Designing a minibinder against a Lacticaseibacillus acyl-CoA hydrolase

The target was an acyl-CoA hydrolase from Lacticaseibacillus, with the sequence: MKSSETLATATFRIFPKQLNNHGTVFGGQMMAWLDDVTSVSAQRFARAEIVTGSFDHIRFEQPAKIGDALEIQTYVTGVGTRSLEVFAKLIGEHLMTGERFLVGTAFATYVVVGPDYVAPSLAYDTVEAQAVHAGYAERRSQGKLAVDLDLS

The starting minibinder had the sequence: SGRVDFDYPGAERYPELKELLNQVLGELNRLGFQRNREAFFQVMDEFMDVIASGDPARIAALREKFARLLAALRRS

A model of the two together, with the target as the first chain:
Amino acid sequence: MKSSETLATATFRIFPKQLNNHGTVFGGQMMAWLDDVTSVSAQRFARAEIVTGSFDHIRFEQPAKIGDALEIQTYVTGVGTRSLEVFAKLIGEHLMTGERFLVGTAFATYVVVGPDYVAPSLAYDTVEAQAVHAGYAERRSQGKLAVDLDLS
Amino acid sequence: SGRVDFDYPGAERYPELKELLNQVLGELNRLGFQRNREAFFQVMDEFMDVIASGDPARIAALREKFARLLAALRRS
């Protein structure tokens, strides 16, 4: 399987109901959309029951506002035995000009639940996917270390 | 217990509050993201609203709230 075959994309127009009192999209709204879209990439890879394990490395750069669209693009960037990492880009577009800009990035970890799962092999088939995957081991090691610290 | 590596424009002005948020988000991940998803979203929204306000009283109050919340989550 190729990482590009796990690509999930959703586009949302920004309406006033999604804005906080400062004229920017609620963080919780962006996270809810991220959870929905990243779950599609995770499901495409695993073809099994999954649960969201965590979100981490969450970076918001520029806010989306009225007059913008928000596009979320997600794909799998790391694979463990029963876990997988999904990388997400939030891309804004000024609808009047077509200019695109980075709203943010995030990483989701999904856990495969249930019996009889064998992880498919994954090829990182774009320059971006290869660059993001190069950081996977470090991101995963930090999460594991935090979980395993108190066994004595 | 872990921390989430979260950043948002203007958070750098309030490093203590940002670190408390990151630790709270880390505990919510550790305790189970699925069951704590609403709390994860709510603390993030509250942080973003308070730092955008720039109100010193609200920032101080949220810092105290997050410190208490963090202590409670670590006892779970």

All structures and binding outcomes described here were predicted by computation, not measured in a laboratory.

Round 1 made the binder replacements N29H+A52L, and predicted binding was diminished. In the first helix, Asn29 had rested against the target's Ser54 and hydrogen-bonded to the backbone of Phe55. Histidine kept both interactions and also leaned on Phe55, while Leu52, in the second helix, met the target's His22 as alanine had. These contacts did not explain the decline, and the starting design remained the incumbent.

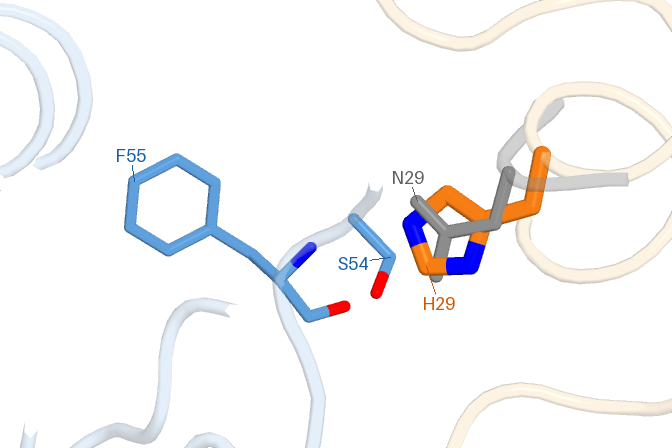
N29H is shown near Ser54 and Phe55, with the old side chain gray, the new one orange and the target's residues blue. Each close-up shows one of several predicted models, with close polar atoms joined by dashes; the description keeps to bonds found in a majority of the models.

Round 2 tried D49S, which was predicted to leave the binder holding the target less tightly. From the second helix, Asp49 had hydrogen-bonded to His22 in a target loop. Serine made no lasting contact, probably because it was too short to stand in for the carboxylate.

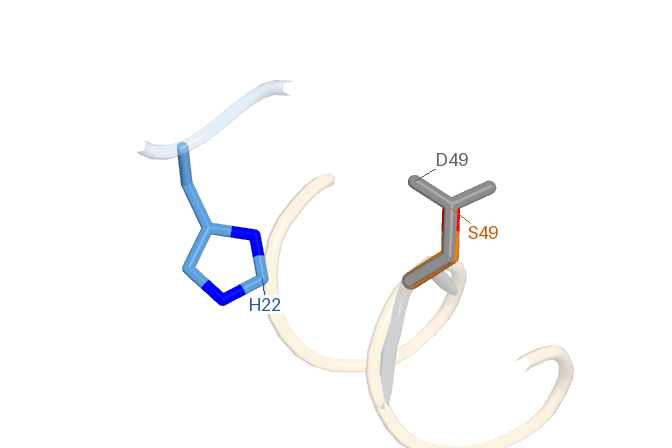
D49S is shown with the target's His22.

With F41Y, in round 3, the binder was expected to bind less tightly. Phe41, in the second helix, lay against the target's helical residues Gly28, Met31 and Ala32, and so did tyrosine. The unchanged contacts gave no clear cause, although a hydroxyl group may be costly to bury against so nonpolar a patch.

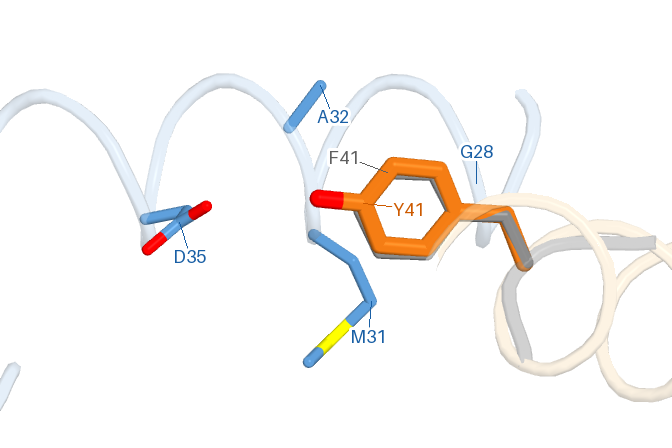
F41Y is shown with the target's Gly28, Met31, Ala32 and Asp35.

In the presence of A52E, in round 4, modelled binding appeared essentially unaffected. Glutamate touched the target's His22 just as alanine had, so the added charge seemed to be tolerated without finding a useful partner. The incumbent stayed.

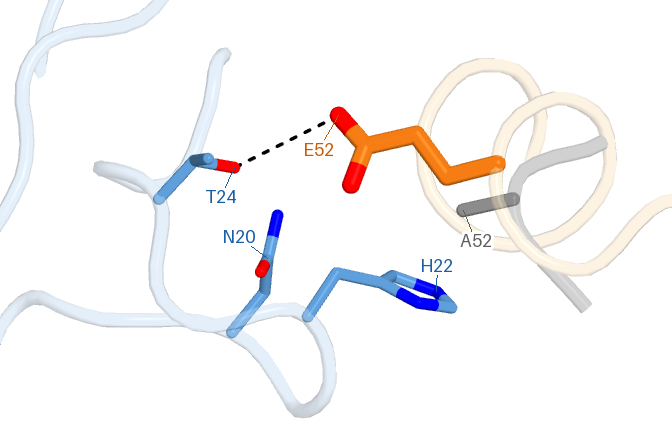
A52E is shown with the target's Asn20, His22 and Thr24.

Round 5 tested D5S, which left predicted binding about as tight as before. Asp5, in the binder's N-terminal loop, had formed a salt bridge with the target's Arg59. Serine gave up the bonds to Arg59 but kept the hydrogen bond to Asp56 and the backbone pairing with His57 and Ile58. The main chain thus seemed more important here than the charge. The incumbent was retained.

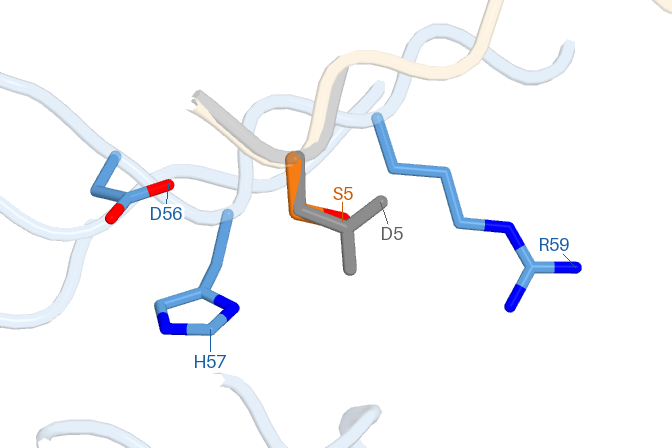
D5S is shown with the target's Asp56, His57 and Arg59.

With F41I, in round 6, the binder was predicted to bind less tightly. Isoleucine still reached the target's Gly28 and Met31 but lost Ala32, and several contacts shifted elsewhere. Taken with the tyrosine result, this suggested that the patch preferred a broad, wholly nonpolar ring.

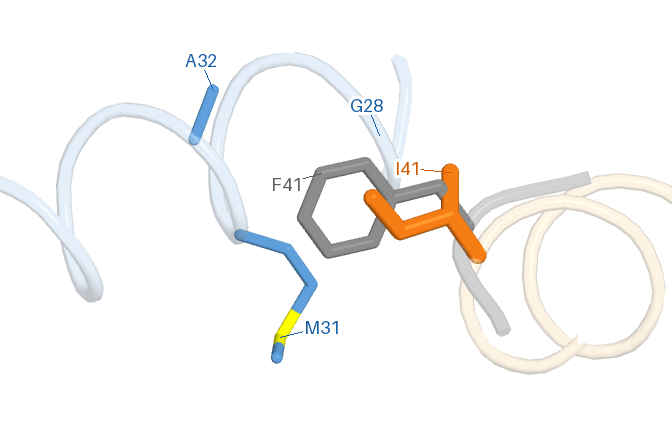
F41I is shown with the target's Gly28, Met31 and Ala32.

Round 7 combined S1E+F6V, and computed binding was diminished. Ser1 had only grazed the target's Ala146, and glutamate found no steady partner. Phe6, in the N-terminal loop, had covered the target's Ile58 and Phe60, whereas valine reached only Ile58. The lost aromatic contact was the likelier cause, though neither replacement was tested alone.

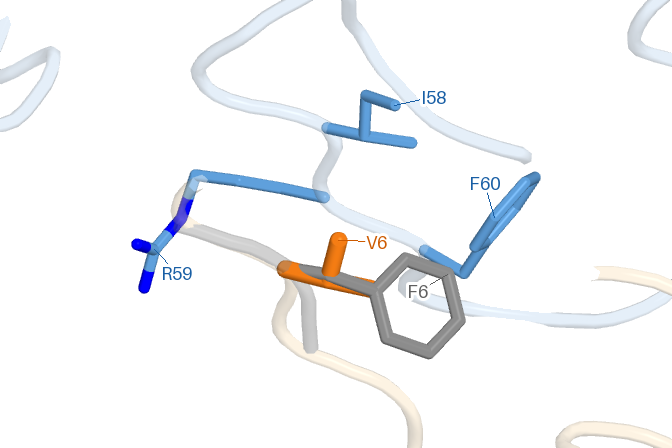
F6V is shown with the target's Ile58, Arg59 and Phe60.

Round 8 introduced P9K+M44F, which was predicted to leave the binder attached far less tightly. Pro9 had sat against the target's Phe60 and Glu61, but lysine merely brushed Phe60. In the second helix, Phe44 kept methionine's contacts with the target's Gly27, Met31 and Phe60, yet the binder's neighboring Phe40, Met48 and Asp49 each lost an interaction. A rigid ring may have displaced the helix, but the loss of proline could also have contributed.

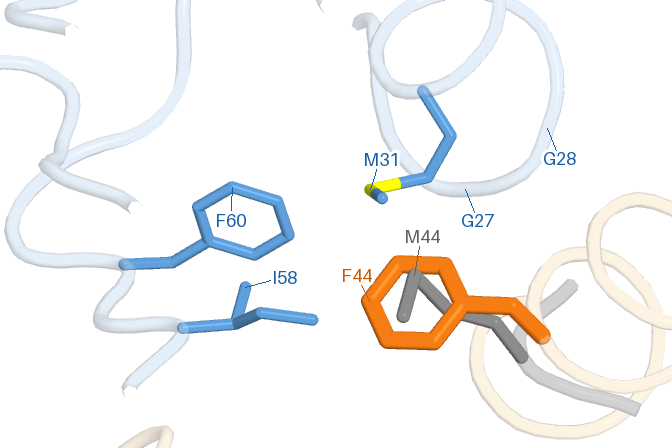
M44F is shown with the target's Gly27, Gly28, Met31, Ile58 and Phe60.

With F6W+R37Y, in round 9, expected binding was far weaker. The variant could not be placed reliably on the target, so its contacts were unknown. It enlarged the ring that had fitted against the target's Ile58 and Phe60 and removed the second helix's salt bridge from Arg37 to the target's Asp35. Either change might have been responsible.

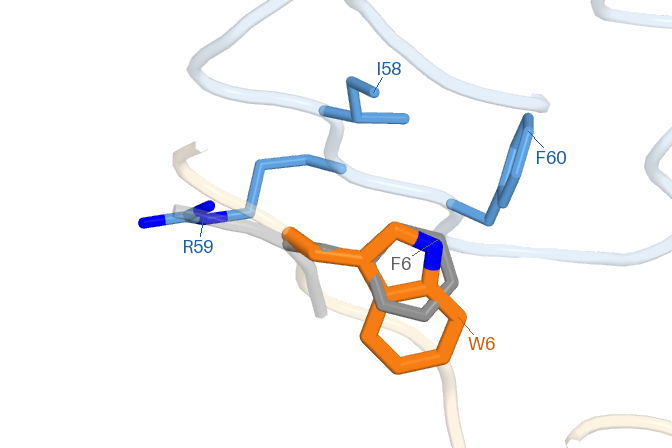
F6W is shown with the target's Ile58, Arg59 and Phe60, the variant being laid onto the earlier design's pose.

In the presence of D45H, in round 10, predicted binding was greatly diminished. Asp45, in the second helix, had touched the target's Phe26 and hydrogen-bonded to the backbone of Gly27 and Gly28. These glycines begin a helix, where free amide groups and the helix dipole favor a carboxylate. Histidine only rested against Gly27, and the binder's Phe41 and Met48 lost contacts too, suggesting that the aspartate had anchored this whole region.

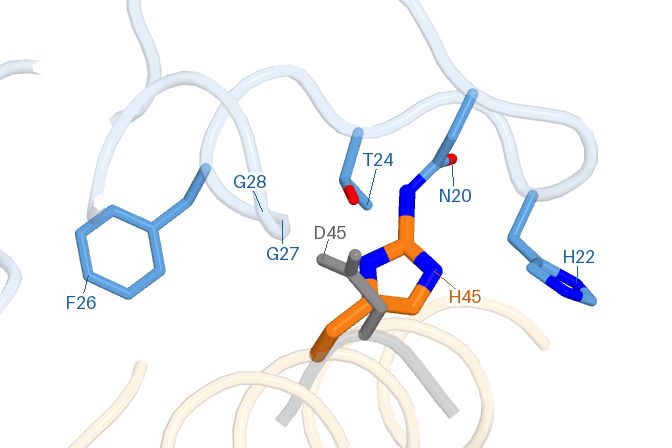
D45H is shown with the target's Asn20, His22, Thr24, Phe26, Gly27 and Gly28.

Round 11 tried D5G, which was expected to loosen binding. Like serine, glycine kept the hydrogen bonds to the target's Asp56, His57 and Ile58 and lost those to Arg59. It also stopped nestling against His57. Since serine had been tolerated, the missing charge was an unlikely explanation, and glycine's flexibility may instead have made the loop harder to order.

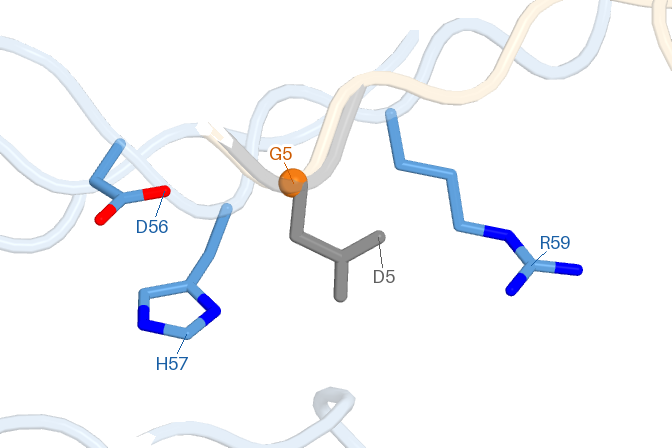
D5G is shown with the target's Asp56, His57 and Arg59.

With R37H+D49V, in round 12, the modelled binder bound far less tightly. His37 did not replace the salt bridge to the target's Asp35, and Val49 only skimmed the target's Asn20, His22 and Phe26, without aspartate's hydrogen bonds. The second helix thereby lost polar attachments toward both ends, although their separate costs could not be judged.

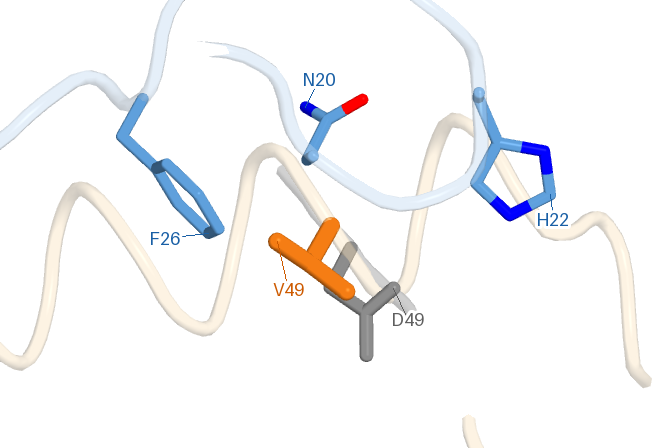
D49V is shown with the target's Asn20, His22 and Phe26.

In the presence of Y8R, in round 13, computed binding was sharply diminished. Tyr8, in the N-terminal loop, had lain against the target's Phe60, and the arginine variant yielded no trustworthy bound arrangement. A flexible, charged side chain may have suited that aromatic surface poorly, or the tyrosine may have supported the loop's own shape.

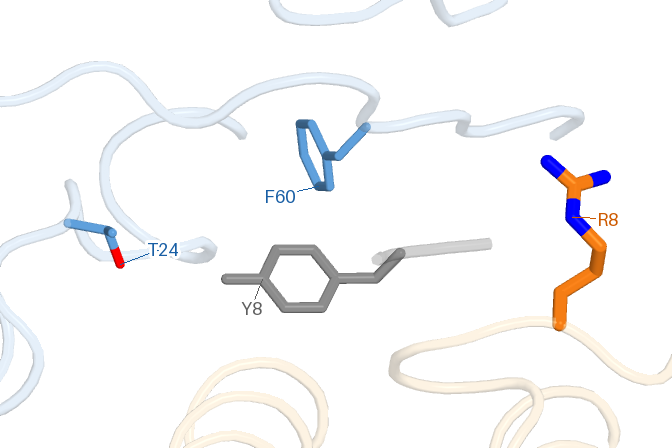
Y8R is shown with the target's Thr24 and Phe60, the variant being laid onto the earlier design's pose.

Round 14 tested R37W, which was predicted to weaken binding greatly. Tryptophan made no stable contact in place of the salt bridge to the target's Asp35, and the binder's Phe41, Met48 and Asp49 each lost an interaction. Tyrosine, histidine and tryptophan had all appeared here in much poorer variants, and this single replacement was the clearest evidence that the site wanted a long, positively charged side chain.

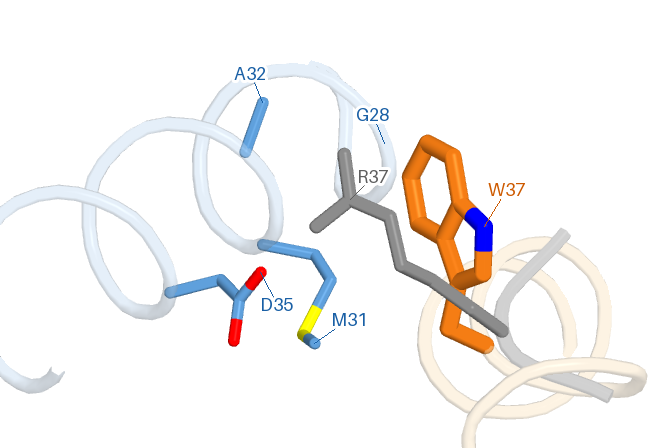
R37W is shown with the target's Gly28, Met31, Ala32 and Asp35.

With D5S+N29Q, in round 15, the binder was predicted to bind more tightly. Ser5 again kept the backbone pairing and released the target's Arg59, which now formed a salt bridge with the binder's Asp7. Gln29 preserved asparagine's interactions with the target's Ser54 and Phe55 and also lay against Phe55. Because D5S alone had changed little, the longer amide probably supplied the gain, though the two might have cooperated. Histidine had made similar contacts in round 1, so the extra touch was not a sufficient explanation. This variant became the incumbent.

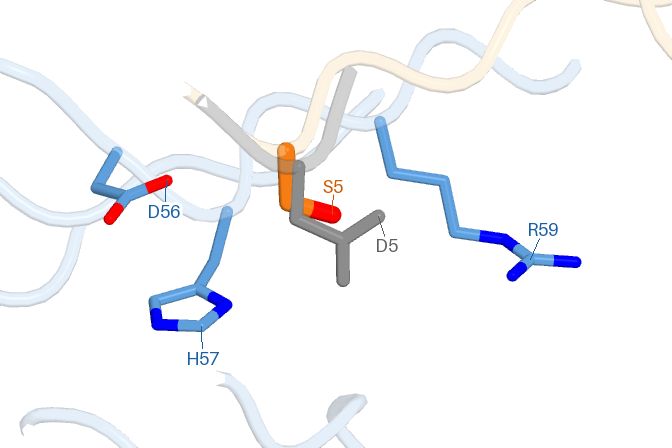
D5S is shown with the target's Asp56, His57 and Arg59.

In the presence of D7Y, added in round 16, predicted binding was enhanced. Tyrosine retained this loop position's backbone hydrogen bonds to the target's Ile58 and Phe60. It surrendered the salt bridge to Arg59 but lay against both Arg59 and Glu61. An aromatic ring covering those long side chains may have been worth more than an exposed ion pair, even though the binder's Tyr8 and Phe40 lost contacts. The new incumbent carried D5S+D7Y+N29Q.

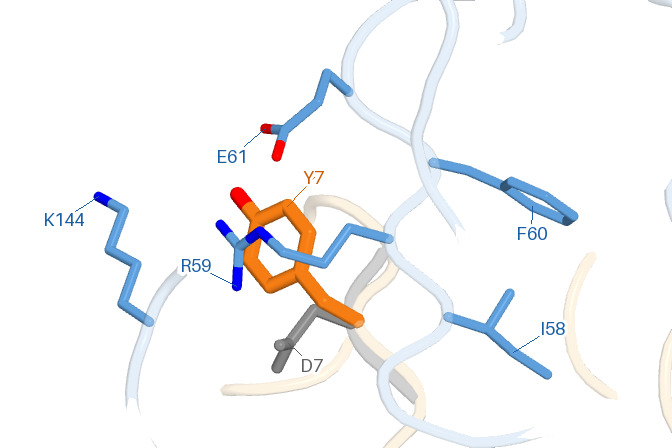
D7Y is shown with the target's Ile58, Arg59, Phe60, Glu61 and Lys144.

Round 17 tried P9L, which was expected to leave the binder holding less tightly. In the incumbent, Pro9 made only glancing contact with the target's Phe60 and Glu61, and leucine did the same. The contacts offered no explanation, but proline may have stiffened the loop, which would also fit the poor result with lysine. The incumbent stayed.

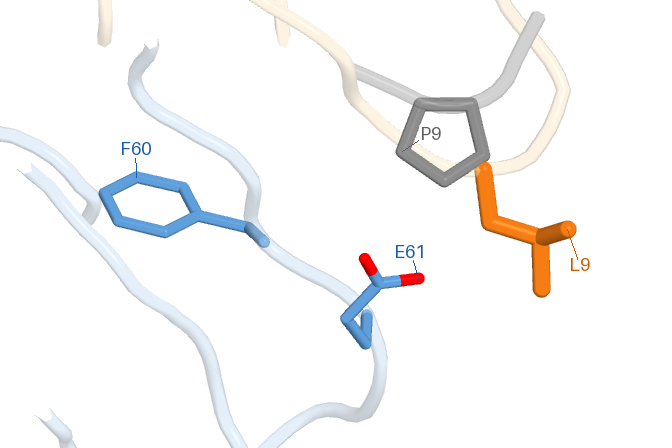
P9L is shown with the target's Phe60 and Glu61.

With V4M, in round 18, predicted binding was weaker. Val4, in the N-terminal loop, had lightly touched the target's Phe55, Asp56 and Ile58. Methionine pressed more closely on Asp56 and Ile58, and the binder's Tyr8 regained the target's Phe60, but Tyr7 lost Glu61. The longer side chain may have shifted the loop unfavorably, and it was not kept.

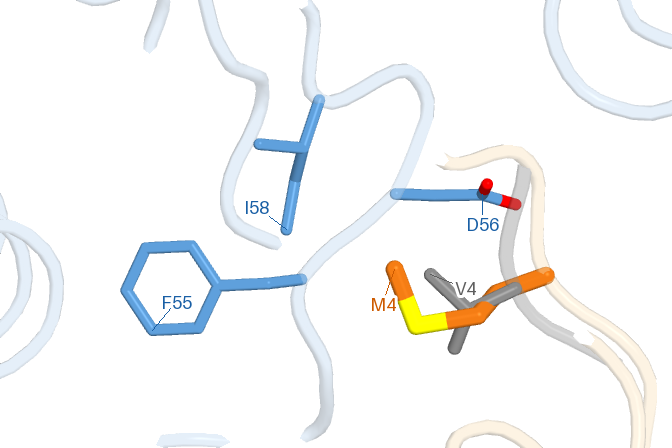
V4M is shown with the target's Phe55, Asp56 and Ile58.

The best design overall was therefore that of round 16, carrying D5S+D7Y+N29Q. It was predicted to bind far better than the starting design, through a confidently modelled interface.

Its sequence was: SGRVSFYYPGAERYPELKELLNQVLGELQRLGFQRNREAFFQVMDEFMDVIASGDPARIAALREKFARLLAALRRS

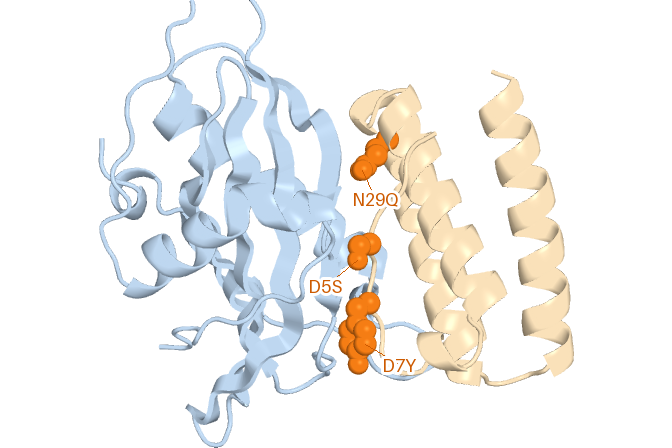
The whole final complex is shown with the target pale blue, the binder pale orange and the side chains that differ from the start as orange spheres.

The predictions favored a binder whose N-terminal loop paired, backbone to backbone, with the target's His57, Ile58 and Phe60. In that loop they favored serine or aspartate over glycine at position 5, Phe6 against the target's Ile58 and Phe60, and Tyr7 across its Arg59 and Glu61. Val4, Tyr8 and Pro9 were best retained despite their slight direct contact in the final design. In the first helix, Gln29 beside the target's Ser54 and Phe55 was favored, at least together with Ser5.

Along the second helix, the predictions favored the positive charge of Arg37 for the target's Asp35, the carboxylate of Asp45 for the backbone of its Gly27 and Gly28, and Asp49 for its His22. Among these polar anchors, the nonpolar surface around the target's Met31 suited the plain ring of Phe41 and, less certainly, the flexible Met44. They disfavored rings at binder positions 37 and 45, serine at 49, tyrosine or isoleucine at 41, and arginine at 8.